The target is the Holliday junction resolvase RecU from Entomoplasmatales, possibly just one domain of it.

Target sequence: MIPLKNKGMFLETILNITNKKYNDENICLVNKIPTNFKILSNEFSDKRTFVFDQNYNCDYIGVYKGEYIEFEAKETSKKYFDFNLIRNNQNEKMQKVNNYGGLSFLIIYFSEFETYFLADYISVKQWVFNNKKRVPYEWFTKFAYEIFLSSDLKLDYLKGINNILKK

Starting nanobody, numbered sequentially like the target: QVQLVESGGGLVQAGGSLRLSCAASGSTLGGGMNGWYRQAPGKERELVAAILGKRGKAYYADSVKGRFTISRDNAKNTVYLQMNSLKPEDTAVYYCAAHDIRDSYDYWGQGTQVTVSS

Computed backbone of the complex, before any changes:
């Protein structure tokens, strides 16, 4: 039975379609991270125990032009992005990715303005540290990269990554 | 308490047309995200067409582009899918969906069967 109401899937659907198109075009490989579990080792037994782990990875991971990338995708109906929507374990992972030379970023949809942005994670975190948790829409218009959804359901976020890589 | 009711499905010969309707209650569709999905037996549900935002910009999967048209009538709180040049591979249950970013849920209709005979 298909539930009549479930957790929102639209931006995820768009990214799954987009990532398939990128793979089919031989441009990059990006996957959504499934629900994680961890193995609890027991040094006195051959048995392994599995538990569902907190998700320590971002929603999406991949490789593009030899660069390891991780990102979160979020939607908001507000005129700001609430940095608290990023869980602590996701923040830790994104910081480590950056510290080790990978790219960590956010894709944010602002429904009030019908705009998508790709924002460097470290830049967003730096602003939050010096200001507040609610990042205004105006910050994204100035310091993030606007990306666009094409009529065939492709969100052109690699253009945003290319912009970061030029710098 | 959003409710979506699909209608307009049925049996049609290849090359024919059908028009699906999705009437919404409990929320307005204007300014939101609305989509038509389909699921064929043994396959995963796929997005077919979407209409987004206050302007109602339309988006289509490659498999239906040029043949299907999504539209929205905000006064009737109804979303439509006009399906032309139907093929047997379009046979599926079609679901209307509405996405409400404010509560972060997708709302689904019960589905309407479309069967395209060769």
């Amino acid at each position: 039975m298909i539930p009549l109401k479930n957790k929102g899937m639209f931006l995820e659907t768009i990214l799954n379609i987009t990532n398939k198109k990128y793979n089919d075009e031989n441009i990059c490989l990006v996957n959504k991270i499934p629900t994680n579990f961890k193995i609890l080792s027991n040094e006195f037994s051959d048995k392994r125990t599995f538990v569902f782990d907190q998700n320590y990875n971002c929603d999406y991971i991949g490789v593009y032009k030899g660069e390891y990338i991780e990102f979160e995708a979020k939607e908001t109906s507000k005129k700001y992005f609430d940095f608290n929507l990023i869980r602590n374990n996701q923040n830790e992972k994104m910081q480590k990715v950056n510290n080790y030379g990978g790219l960590s970023f956010l894709i944010i949809y602002f429904s009030e303005f019908e705009t998508y942005f790709l924002a460097d994670y470290i830049s967003v975190k730096q602003w939050v540290f010096n200001n507040k948790k609610r990042v205004p829409y105006e910050w994204f218009t100035k310091f993030a990269y606007e990306i666009f959804l094409s009529s065939d359901l492709k969100l052109d976020y690699l253009k945003g990554i290319n912009n970061i890589l030029k710098k | 308490q959003v409710q979506l009711v699909e209608s307009g499905g049925g049996l049609v010969q290849a090359g024919g047309s059908l028009r699906l309707s999705c009437a919404a209650s409990g929320s307005t569709l204007g300014g939101g995200m609305n989509g038509w999905y389909r699921q064929a037996p043994g396959k995963e549900r796929e997005l077919v067409a979407a209409i987004l935002g206050k302007r109602g910009k339309a988006y289509y999967a490659d498999s239906v582009k040029g043949r299907f048209t999504i539209s929205r009538d905000n006064a009737k709180n109804t979303v439509y899918l006009q399906m032309n040049s139907l093929k047997p591979e379009d046979t599926a249950v079609y679901y209307c969906a509405a996405h409400d970013i404010r509560d972060s849920y997708d709302y689904w209709g019960q589905g309407t069967q479309v069967t395209v005979s060769s």

Nothing here has been tested at the bench: every structure and every effect on binding is a model's prediction.

The first round makes the substitution L52F in the binder's CDR2, where Leu52 rests against the target's Phe10. Is L52F expected to raise affinity or lower it? It is expected to lower it sharply. No reliable bound structure emerges. Phenylalanine is hydrophobic like leucine, but its rigid ring may be too bulky for the space beside Phe10. The starting design remains the baseline.

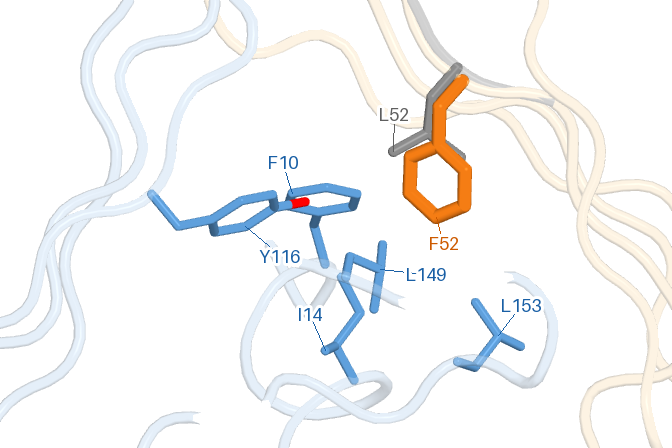
L52F near the target's Phe10, Leu149 and Leu153, with the old side chain in gray, the new one in orange and target residues in blue. Here and below, any dashes link polar atoms that lie close in one sampled model; some don't hold up in repeat predictions, and the text doesn't count them.

In CDR3, Tyr105 lies along the target's Lys5, Asn6 and Lys7. Is the Y105T variant a stronger binder? No, it is predicted to bind about as well, and the baseline stays. Thr105 keeps no steady contact, but hydrogen bonds appear from the binder's Tyr37 and Ser104 to the target's Thr13 and Glu75. These may offset the missing ring and the packing lost on the target's Ile2 and Tyr109.

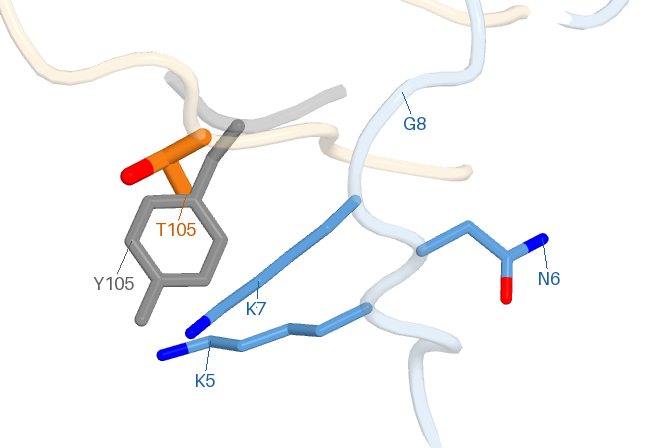
Y105T beside the target's Lys5, Asn6 and Lys7.

Next door, Asp106 pairs backbone to backbone with the target's Asn6, packs against Gly8 and hydrogen-bonds to the backbone of Met9. Is binding better after D106V, or not? Better, the model predicts, and D106V joins the baseline. Valine gives up the Met9 bond but keeps the other two contacts. Its branched side chain favors an extended backbone, which may steady the pairing, and it is easier to bury than a charge. Elsewhere, CDR2 gains contacts with the target's Leu149, Ser151 and Leu153, while the binder's Met33 and Leu47 lose some packing.

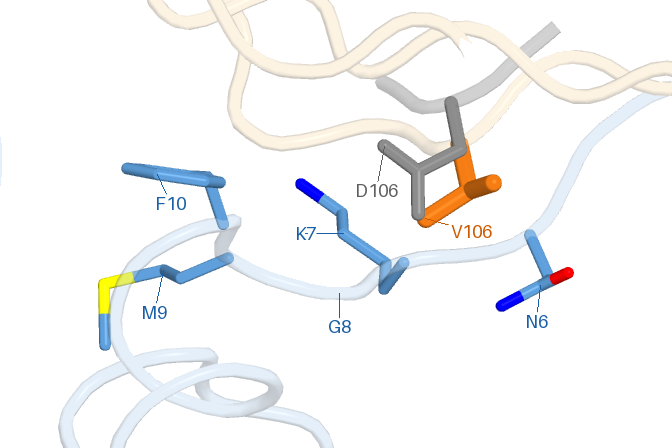
D106V with the target's Asn6, Gly8 and Met9.

Tyr59, in CDR2, now leans on the target's Asp152 and Leu153. Is the Y59N version a better binder than the baseline? No, it is predicted to be far poorer, and it is dropped. The model cannot place it with confidence. A polar amide may sit badly beside Leu153, though without a structure that is only a guess.

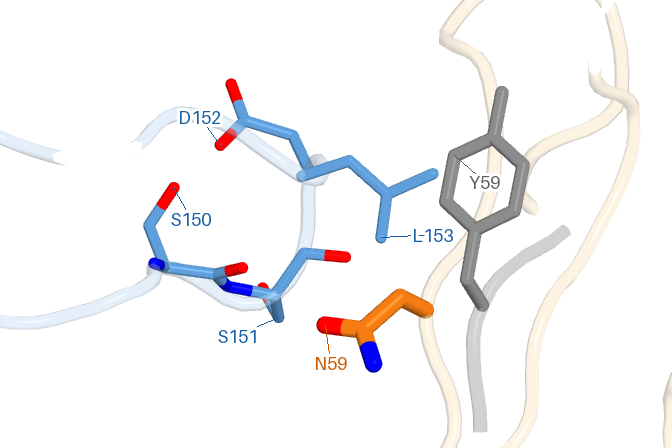
Y59N near the target's Asp152 and Leu153.

Back in CDR3, Tyr105 still covers the target's Lys5 through Lys7. Does Y105Q weaken the interaction? Yes, greatly, in the prediction, and no trustworthy complex forms. Since threonine was tolerated, losing the ring cannot be the whole story. Perhaps branched threonine helps hold the backbone extended in a way that flexible glutamine does not. Tyr105 stays.

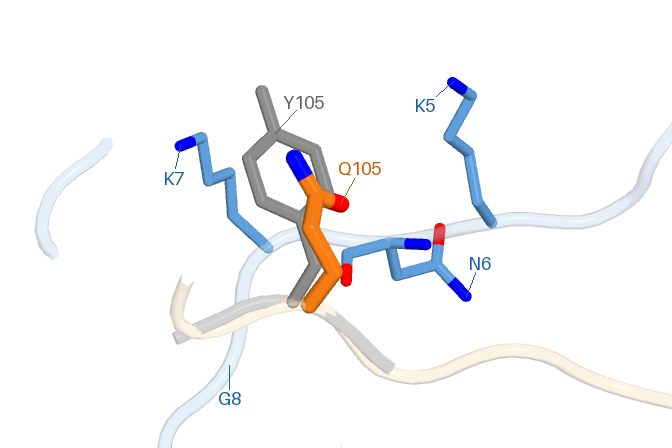
Y105Q alongside the target's Lys5, Asn6 and Lys7.

Ile101, also in CDR3, nestles among the target's Phe10, Glu75, Thr76, Ser77, Tyr109 and Ser111. Is I101R expected to enhance affinity or reduce it? It is expected to reduce it severely, so isoleucine is kept. The variant has no dependable binding mode. Glu75 might seem a natural partner for arginine, but the site probably needs a compact nonpolar group to fill it.

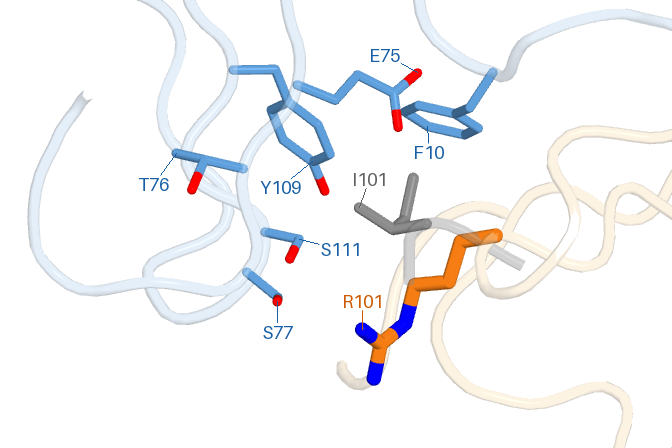
I101R among the target's Phe10, Glu75, Thr76, Ser77, Tyr109 and Ser111.

Gly53, in CDR2, only grazes the target's Glu114. Is the G53N variant a stronger binder? No, it is predicted to be weaker, and it is set aside. Asn53 finds no lasting partner. The binder's Lys54 trades its backbone hydrogen bond to Glu114 for a salt bridge, and its Ile101 loses touch with the target's Glu75. The loop may have shifted unfavorably, but with packing also gained elsewhere, the contacts give no clear cause.

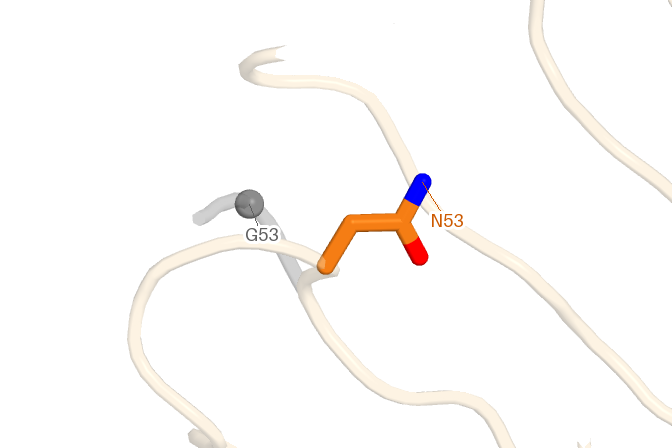
G53N with the old binder laid onto the new pose, and no target residue close enough to be drawn.

Another round returns to Tyr59 and its packing against the target's Asp152 and Leu153. Is binding better after Y59G, or not? It is predicted to be better, and Y59G is carried forward with D106V. Gly59 merely brushes the target's Ser151 and Leu153. The binder's Leu47 gains packing on Phe10 and Thr13, and its Met33 regains Tyr109, though a few other contacts go. Removing the side chain may let the binder settle against the target's helix, whereas asparagine would leave a polar group in the way.

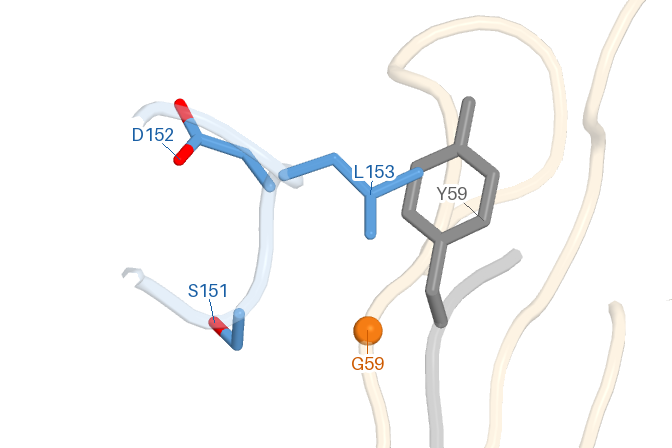
Y59G next to the target's Ser151, Asp152 and Leu153.

In this baseline, Leu52 touches both Phe10 and Leu149 of the target. Is the L52K version the better binder? No, the model rates it far poorer and finds no convincing way to dock it. Lysine would bring a charge to a greasy patch, probably at a cost that the target's nearby Glu114 cannot repay. Leucine is retained.

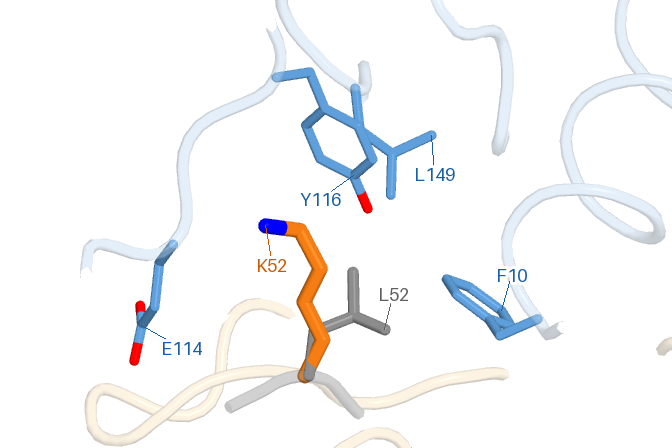
L52K with the target's Phe10, Glu114, Tyr116 and Leu149.

Ser104, in CDR3, shares a backbone hydrogen bond with the target's Gly8. Does S104M weaken the interaction? Yes, it is predicted to weaken it markedly, so serine stays. Yet the backbone bond survives, Met104 adds packing on the target's Met9, and only the contact between the binder's Ile101 and the target's Ser111 is lost. These changes do not explain so large a drop, and they show that an added contact need not help.

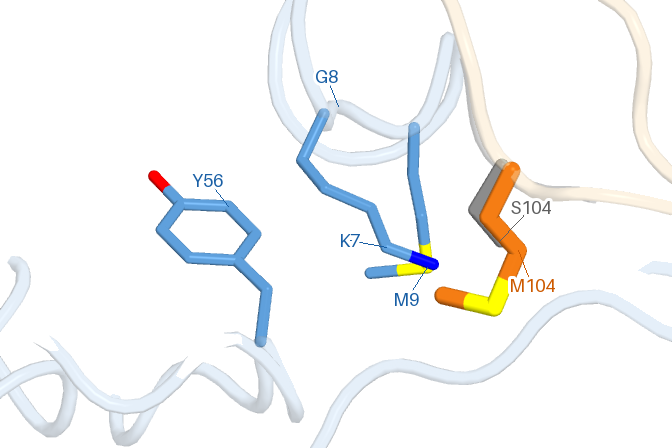
S104M near the target's Gly8 and Met9.

Leu52, still against the target's Phe10 and Leu149, is next replaced by arginine. Is L52R expected to raise affinity or lower it? It is expected to lower it steeply, with no credible complex, and it is discarded. Together with phenylalanine and lysine, this suggests a snug hydrophobic site that accepts neither extra bulk nor positive charge.

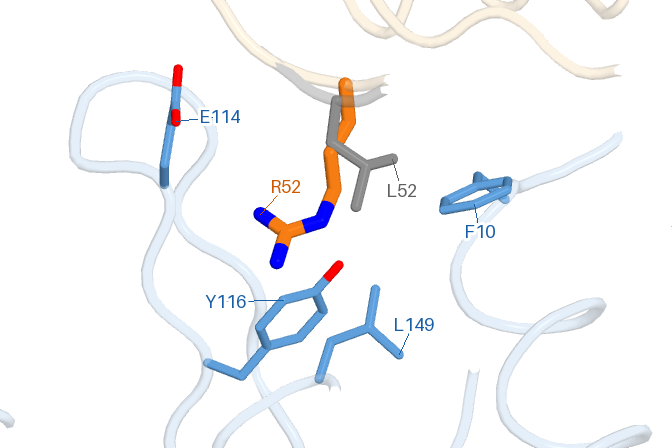
L52R with the target's Phe10, Glu114, Tyr116 and Leu149.

Y105G removes the ring that lies along the target's Lys5, Asn6 and Lys7. Is this variant a stronger binder? No, it is predicted to be much weaker, and the baseline holds. Its placement on the target is uncertain. Glycine offers no side-chain packing and loosens the backbone, which fits the idea that tyrosine and threonine help keep this stretch extended.

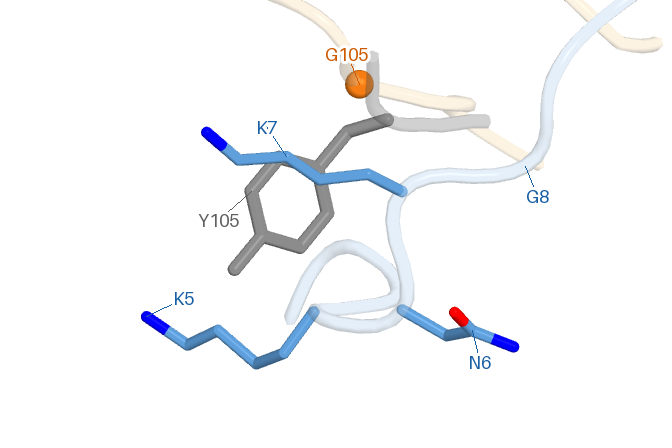
Y105G beside the target's Lys5, Asn6 and Lys7.

Ile101 currently contacts the target's Glu75, Thr76, Ser77, Tyr109 and Ser111. Is binding better after I101G, or not? It is not: the prediction is far worse, and isoleucine stays. Gly101 scarcely reaches Ser77, while the binder's Met33 and Leu47 come away from the target's Tyr109 and Phe10, respectively. Isoleucine seems to be an anchor that neither an empty space nor a long charged chain can replace.

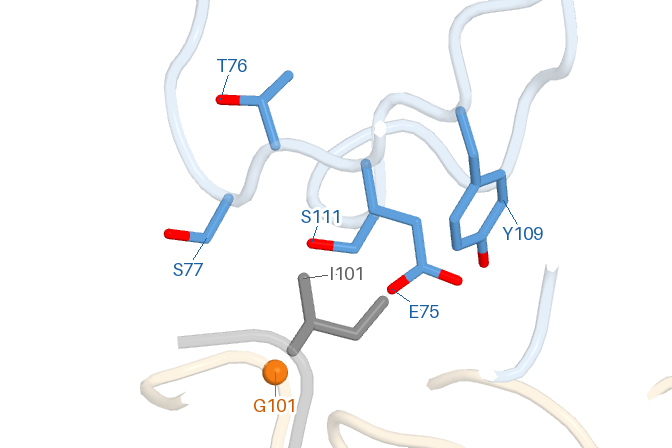
I101G among the target's Glu75, Thr76, Ser77, Tyr109 and Ser111.

His99, in CDR3, packs against the target's Phe10. Is the H99F version a better binder than the baseline? No, it is predicted to be much poorer, and it is not kept. The model settles on no reliable arrangement. Histidine hydrogen-bonded to the target's Glu75 in the starting design, so this spot may need a smaller, partly polar ring.

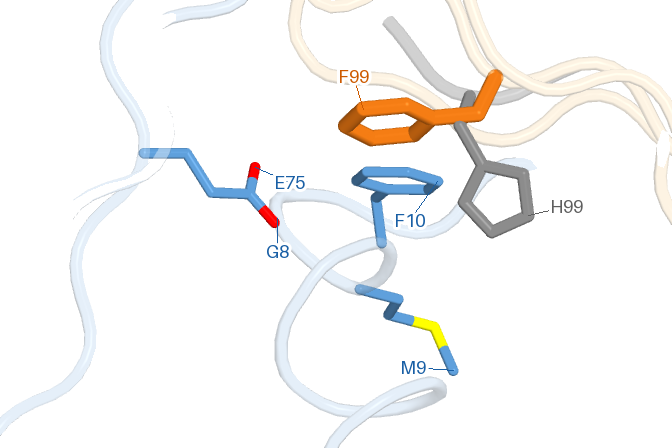
H99F near the target's Gly8, Phe10 and Glu75.

Ser104 still makes its backbone hydrogen bond to the target's Gly8. Does S104F weaken the interaction? Yes, the predicted loss is large, and no well-defined complex remains. With methionine also faring badly, a plausible reading is that large hydrophobic side chains disturb this part of CDR3. Serine is retained.

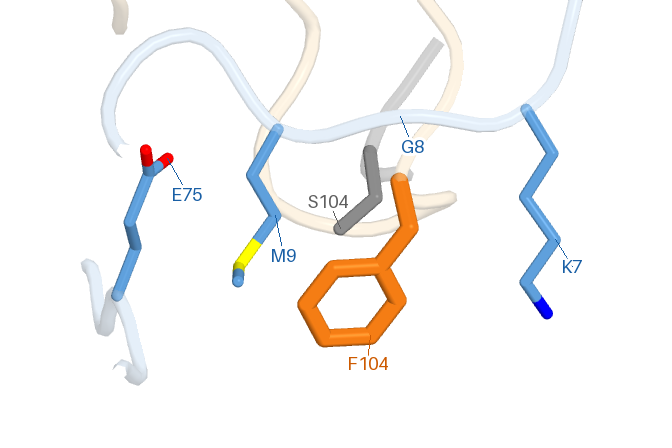
S104F with the target's Lys7, Gly8, Met9 and Glu75.

In CDR1, Met33 touches the target's Phe10 and Tyr109. Is M33P expected to enhance affinity or reduce it? It is expected to enhance it, and M33P enters the baseline. Pro33 keeps the Phe10 contact and gives up Tyr109, so added packing is not the explanation. Proline may stiffen the loop in a suitable shape while still offering Phe10 a nonpolar surface.

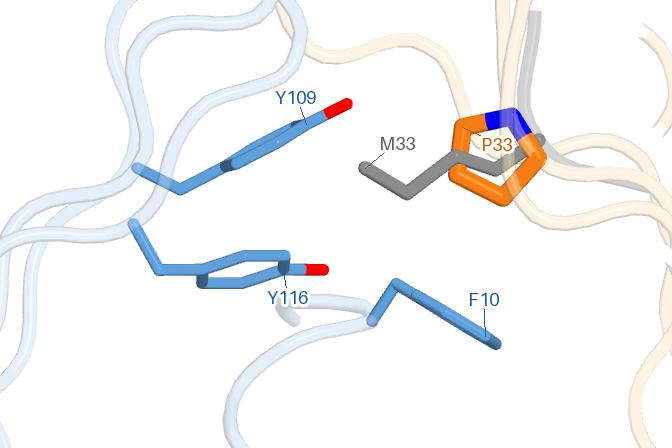
M33P near the target's Phe10 and Tyr109.

Gly53 is still only just in touch with the target's Glu114. Is the G53H variant a stronger binder? No, it is predicted to bind about as well, and glycine stays. His53 forms a backbone hydrogen bond with Glu114, a link asparagine did not make. However, the binder's Leu52 moves from the target's Phe10 and Leu149 onto Glu114, so gains and losses may cancel.

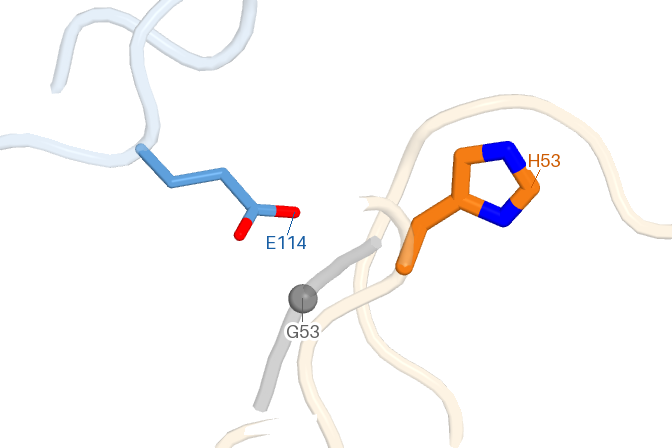
G53H beside the target's Glu114.

The best design carries D106V, Y59G and M33P. It has a confidently modelled interface and is predicted to bind far better than the starting nanobody.

Its sequence: QVQLVESGGGLVQAGGSLRLSCAASGSTLGGGPNGWYRQAPGKERELVAAILGKRGKAGYADSVKGRFTISRDNAKNTVYLQMNSLKPEDTAVYYCAAHDIRDSYVYWGQGTQVTVSS

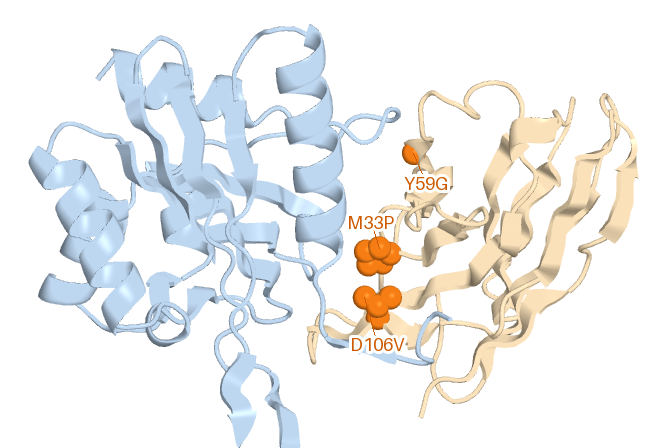
The final complex, with the target in pale blue, the binder in pale orange and the side chains that differ from the start as orange spheres.

For this target, the predictions favor a close-fitting, mostly nonpolar surface around its Phe10, supplied by the binder's Pro33, Leu47, Ala50, Leu52 and His99, with Ile101 filling the neighboring site by the target's Glu75 and Tyr109. They also favor backbone pairing of binder residues 104, 106 and 108 with the target's Gly8, Asn6 and Leu4. Along that stretch, small serine suits 104, tyrosine or threonine suits 105, and valine does better than aspartate at 106. Glycine is preferred at 59, where it may allow a closer approach. Salt bridges from the binder's Arg55 and Asp62 to the target's Glu114 and Lys21 persist, though their worth is untested.

The predictions argue against extra bulk at 52, 99 and 104, positive charge at 52 and 101, glycine at 101 and 105, glutamine at 105, and asparagine at 53 and 59. Overall, they favor good fit and a well-held backbone over larger side chains.